# Binding a CHY-type domain: questions and answers

A histidine stands out on the CHY-type domain-containing protein from Hymenobacter montanus: the tail of a 90-residue minibinder gathers around it with backbone hydrogen bonds. All structures and changes in binding described here are computed, not measured.

Target sequence: MTCYGTGVNARTQCAHYHSERDIIAIKFKCCDTFYACIQCHNEAVAHAPVVWSKTERQTEAILCGNCHSTLRIADYFAADNACPVCQAAFNPGCANHYPLYFEM

Starting binder: GLPPNMSLEDLKALAQKLVDKVGSKRLRKKVDREFDEMAKNPKVLNDPPKYQYAGRMIIRAAKWLESGTIDEDEFVLQIRKILITLTPGK

That histidine is target H97. The binder's helix 4 lies against it and target L100, while helix 3 meets target Q39, N42, H47 and A48. Every edit is in the binder, and each design is built on and compared with the best design so far.

## Design 1

Q: True or false: K50→L + T87→L changes predicted binding very little.

A: True. Binder L50 loses lysine's hydrogen bond to the target H16 backbone but rests against H16 and Y17. In the tail, L87 trades a side-chain hydrogen bond to target H97 for contact with N96, keeping its backbone bond. New packing may offset the lost bonds. The starting binder stays.

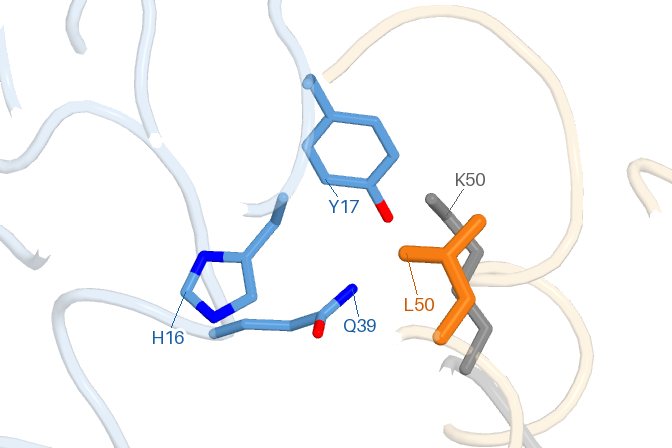
K50→L near target H16, Y17 and Q39, with the old side chain gray, the new one orange and target residues blue. Here and below, any dashes link polar atoms that lie close in one sampled model; the text follows the consensus of the predictions, so the two can differ.

## Design 2

Q: Does R60→L + K81→V strengthen predicted binding?

A: No, it gets much weaker. Originally, binder R60 in helix 3 grazes target N42 and V45 to H47, and K81 in helix 4 leans on target L100. The edited binder cannot be placed reliably, so contacts cannot explain the loss. Both edits are dropped.

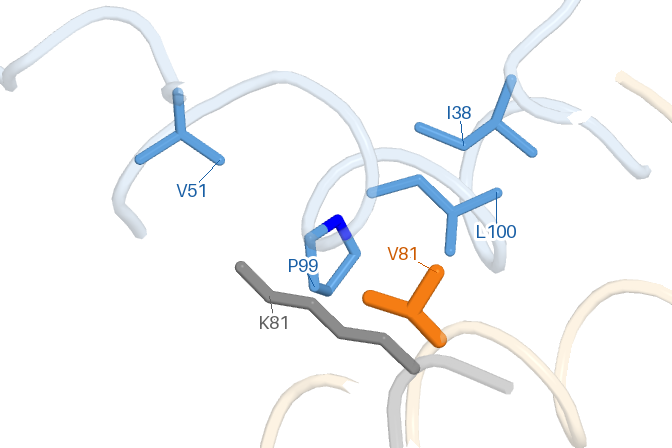
K81→V with target I38, V51, P99 and L100.

## Design 3

Q: Could R60→D + T87→N cost the binder some of its modelled grip?

A: Yes, the grip loosens greatly. Binder D60, shorter than arginine and opposite in charge, makes no lasting target contact. Binder N87 keeps the backbone bond to target H97 but loses the side-chain one, and binder G89 also lets go of H97. Either edit could be responsible, and neither is kept.

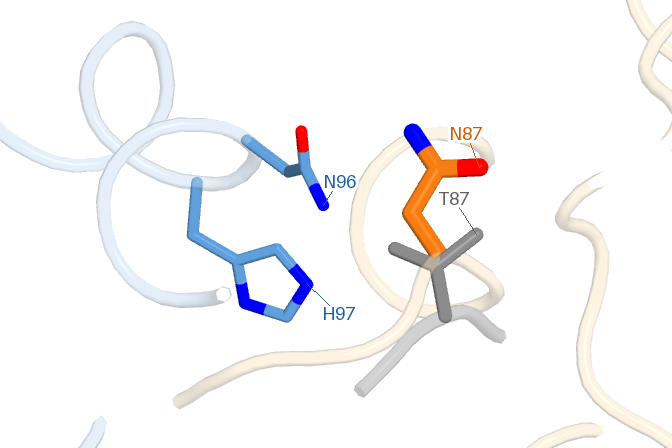
T87→N beside target N96 and H97.

## Design 4

Q: Is Y53→H + K90→R predicted to be a gain-of-affinity pair?

A: No, it reduces predicted affinity. In helix 3, binder Y53 lies against target Q39 and N42 and hydrogen-bonds to N42; histidine touches Q39 and E43 instead. At the binder's tip, R90 preserves lysine's bonds to the target backbone but loses packing with I24 and C37. Both losses may matter, and the pair is discarded.

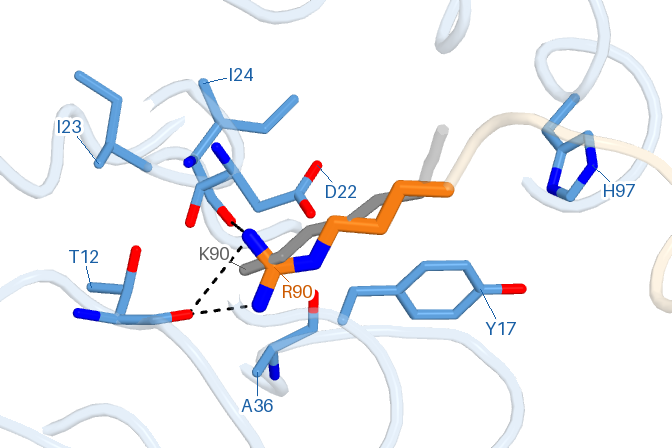
K90→R among target T12, Y17, D22, I24, A36 and H97.

## Design 5

Q: True or false: R60→Q + K81→L makes little difference to computed binding.

A: False; it deteriorates. Binder L81 reaches target P99 as well as L100, while binder Q60 loses arginine's light touch around target N42 and V45. Every design replacing R60 has fared poorly, which suggests that arginine is useful, though it has not been changed alone. This design is set aside.

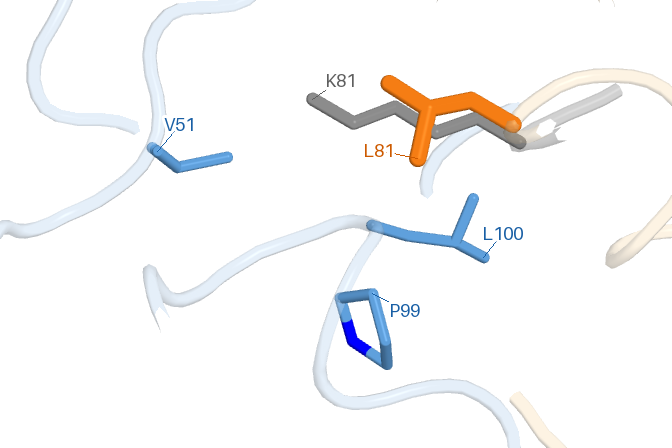
K81→L with target V51, P99 and L100.

## Design 6

Q: Does Y53→L + I84→Q strengthen binding in the prediction?

A: No, predicted binding weakens. Binder L53 touches target Q39 and E43 but has no hydroxyl to bond with N42. In helix 4, Q84 keeps the backbone bond to target H97 yet loses isoleucine's packing against H97 and L100. A polar amide probably suits that surface poorly, although the two effects cannot be separated. Neither edit stays.

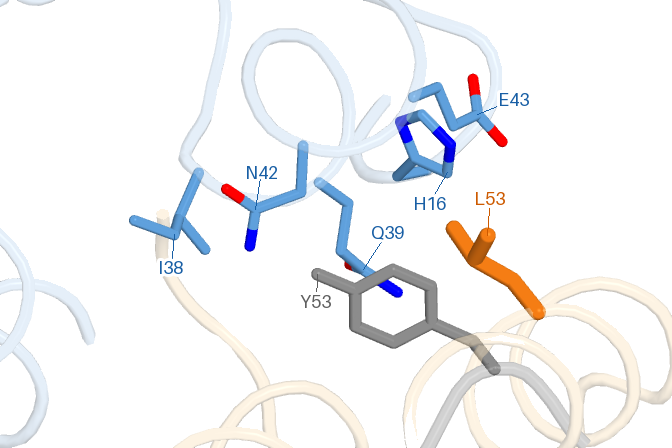
Y53→L near target Q39, N42 and E43.

## Design 7

Q: Could I84→N + K90→F loosen the binder's predicted grip?

A: Yes, severely. The edits remove binder I84, which covers target H97 and L100, and binder K90, which bonds to the backbone of target T12, D22, I24 and A36. No trustworthy bound structure emerges, so lost packing and crowding by the rigid ring are only guesses. Both edits are dropped.

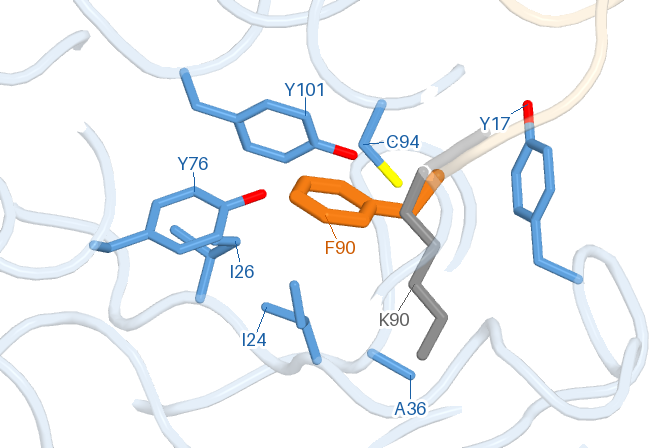
K90→F among target Y17, I24, I26, A36 and Y101.

## Design 8

Q: Is A13→E + K81→L expected to bring a gain in affinity?

A: Yes, predicted affinity improves. Binder position 13, in helix 1, has no stable target contact before or after. Binder L81 again spans target P99 and L100, a nonpolar patch that plausibly suits leucine, and binder R60 gains a hydrogen bond to the target V45 backbone.

Design 5 also carries L81, so its loss may come from replacing R60, though an indirect benefit from E13 remains possible. Both edits carry forward in the best design so far.

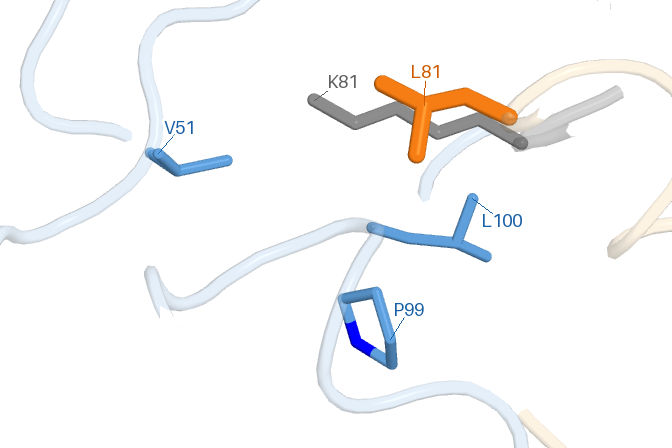
K81→L beside target V51, P99 and L100.

## Design 9

Q: True or false: P49→R + L77→Y leaves predicted binding nearly unchanged.

A: False; it improves. Neither original residue holds the target, nor does R49 in helix 3. Y77 in helix 4 just brushes target V51 and P99, and binder P88 gains a backbone bond to target N96. These small changes do not clearly explain the gain or assign it to one edit. Both carry forward.

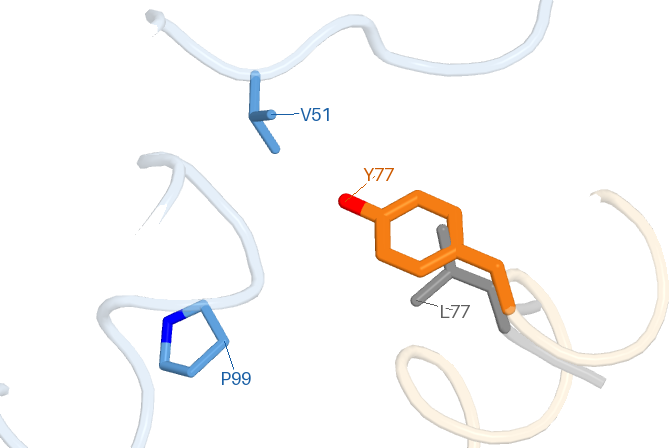
L77→Y near target V51 and P99.

## Design 10

Q: Does L18→F + Y53→L strengthen modelled binding?

A: No, it becomes far weaker. Binder position 18, in helix 1, stays out of the interface. Binder L53 touches target H16, giving up tyrosine's contacts with Q39 and N42, and binder G89 loses its bonds to target Y17 and H97. The resemblance to design 6 points toward the loss of tyrosine. The pair is discarded.

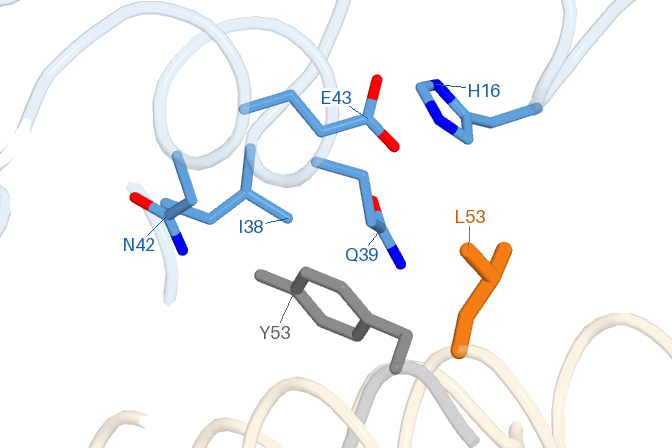
Y53→L with target H16, Q39 and N42.

## Design 11

Q: Could R28→K + E37→Y cost the binder some of its computed grip?

A: No, the grip stays about as before. Both positions lie in binder helix 2 and make no persistent target contact with either side chain, which probably explains the tolerance. The best design so far is unchanged.

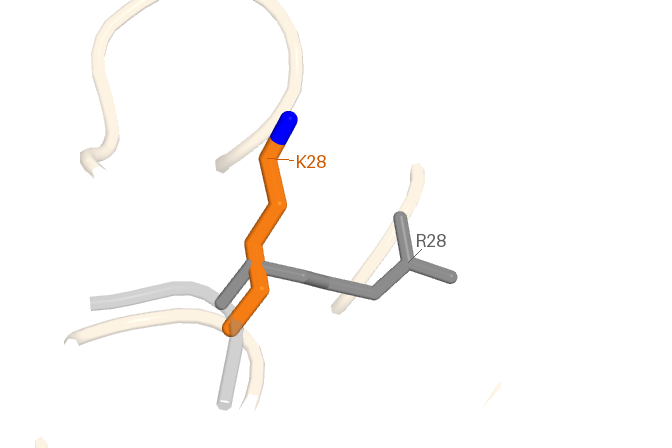
R28→K, with no target residue close enough to be drawn.

## Design 12

Q: Is R33→E + Y53→L a gain-of-affinity pair in the prediction?

A: No, predicted affinity falls sharply. Binder position 33, in helix 2, remains off the target. Binder L53 only skims target H16, Q39 and E43, and binder M57 also loses contact with target N42. Y53→L now accompanies a loss alongside three different partners, making it the likely cause. Neither edit is kept.

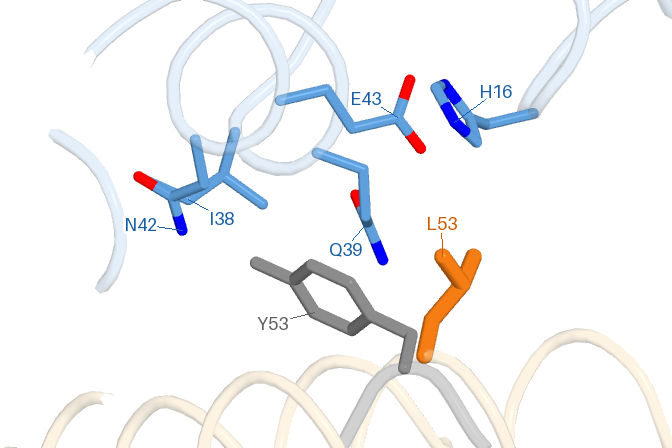
Y53→L among target H16, Q39, N42 and E43.

## Design 13

Q: True or false: K63→E + W64→R changes modelled binding very little.

A: True. In helix 3, binder W64 rests against target H47 and A48, whereas R64 finds no regular partner; position 63 has none either way. The tryptophan contact appears dispensable, though new bonds from binder K50 and T85 to target H16 and Y17 may compensate. The edits are not adopted.

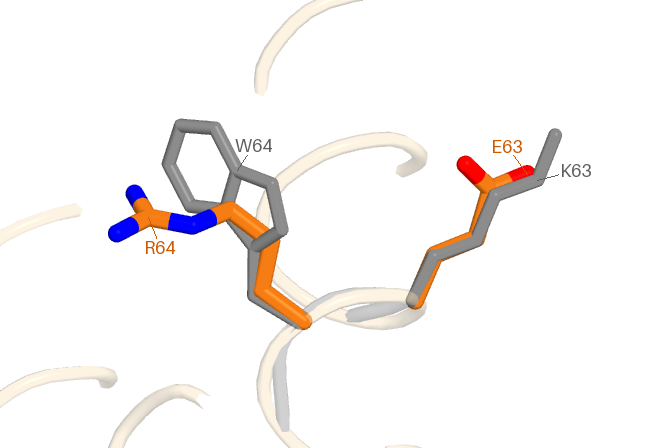
K63→E + W64→R, with the old binder laid onto the new pose and no target residue near enough to be drawn.

## Design 14

Q: Does L81→M + P88→D strengthen predicted binding?

A: No, it stays about the same. Binder M81 covers target P99 and L100 as leucine does, consistent with their similar nonpolar character. In the tail, D88 keeps a backbone bond to target N96 but loses the one to H97. A new bond from binder K43 to target N96 may balance that. The binder retains L81 and P88.

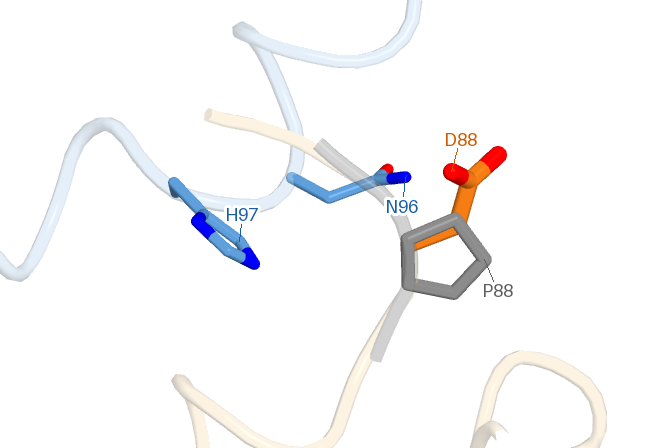
P88→D beside target N96 and H97.

## Design 15

Q: Could K50→W + G89→L weaken the binder's expected grip?

A: Yes, it loosens greatly. Binder W50 exchanges a hydrogen bond to target Y17 for broader packing across H16, Y17 and Q39. Binder L89 touches target Y17, G93 and H97 but loses glycine's backbone bonds to Y17 and H97. Binder Y53 also parts from target N42, suggesting that the added bulk displaces more valuable contacts. Both edits are dropped.

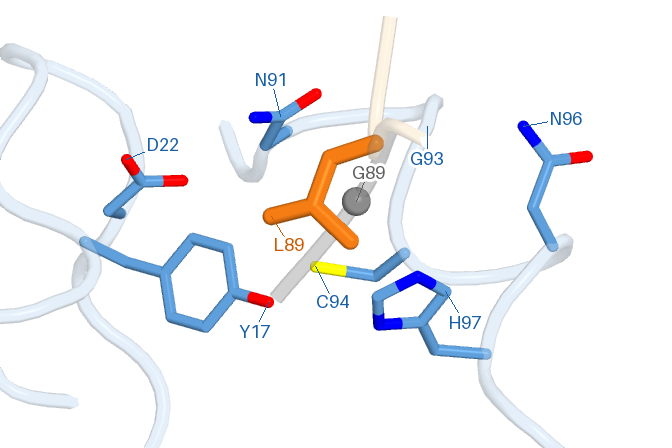
G89→L among target Y17, G93, N96 and H97.

## Design 16

Q: Is K50→I + K90→M predicted to bring a gain in affinity?

A: Yes, computed affinity improves. Binder I50 leaves target Y17 and only grazes Q39. Binder M90 gives up lysine's side-chain bonds to the target backbone, nestles against target Y17, D22 and I24, and bonds through its own backbone to H97 and Y101.

Flexible methionine may fill this pocket without the cost of stripping water from a charge, although I50 could share the credit. Both edits carry forward.

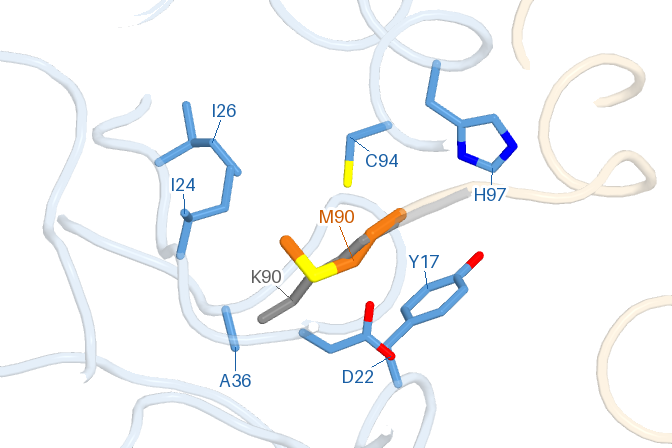
K90→M among target Y17, D22, I24, I26 and H97.

## Design 17

Q: True or false: Y53→F + I84→L has little effect on predicted binding.

A: False; it deteriorates badly. Lacking the hydroxyl, binder F53 loses the bond to target N42 and packing with N42 and E43, keeping only Q39. Binder L84 retains isoleucine's contacts with target H97, P99 and L100. Elsewhere, binder R56 loses its salt bridge to target E43, and the binder T87 side chain switches from target H97 to N96. The missing hydroxyl fits the earlier losses at position 53, but leucine's different shape may contribute. Neither edit stays.

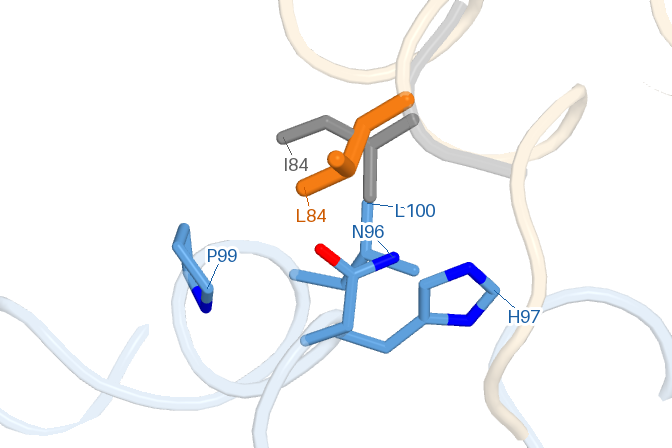
I84→L beside target N96, H97, P99 and L100.

## The best design overall

Design 16 is the best, with predicted binding far better than at the start. It carries A13→E + P49→R + K50→I + L77→Y + K81→L + K90→M.

Final binder: GLPPNMSLEDLKELAQKLVDKVGSKRLRKKVDREFDEMAKNPKVLNDPRIYQYAGRMIIRAAKWLESGTIDEDEFVYQIRLILITLTPGM

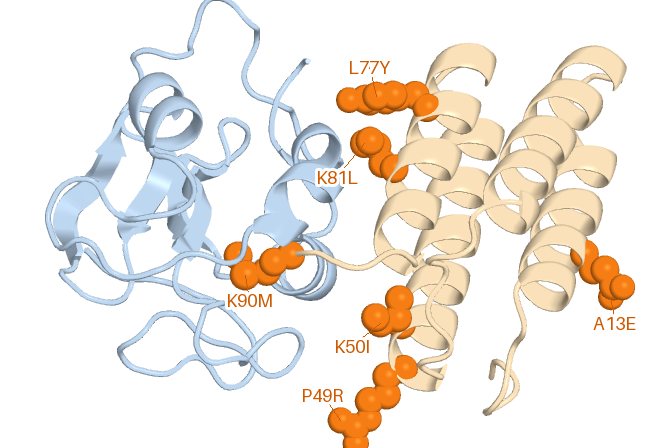
The whole final complex, with the target pale blue, the binder pale orange and side chains that differ from the start as orange spheres.

## What this target wants

On binder helix 3, the predictions favor Y53, with its ring against target Q39 and its hydroxyl bonded to N42. Binder R56 pairs with target E43, M57 rests on target N42, and the long R60 reaches the target backbone at N42 and V45.

On helix 4, they favor nonpolar side chains over target H97, P99 and L100: isoleucine at 84, and leucine or methionine at 81. In the tail, they favor T87, a small G89, backbone bonds to target H97, and flexible, uncharged M90 against target Y17, D22 and I24.

Because edits come in pairs, these preferences are inferences. The predictions argue most consistently against replacing binder Y53 or shortening R60. They also disfavor designs with polar residues at 84, phenylalanine or arginine at 90, or added bulk at both 50 and 89.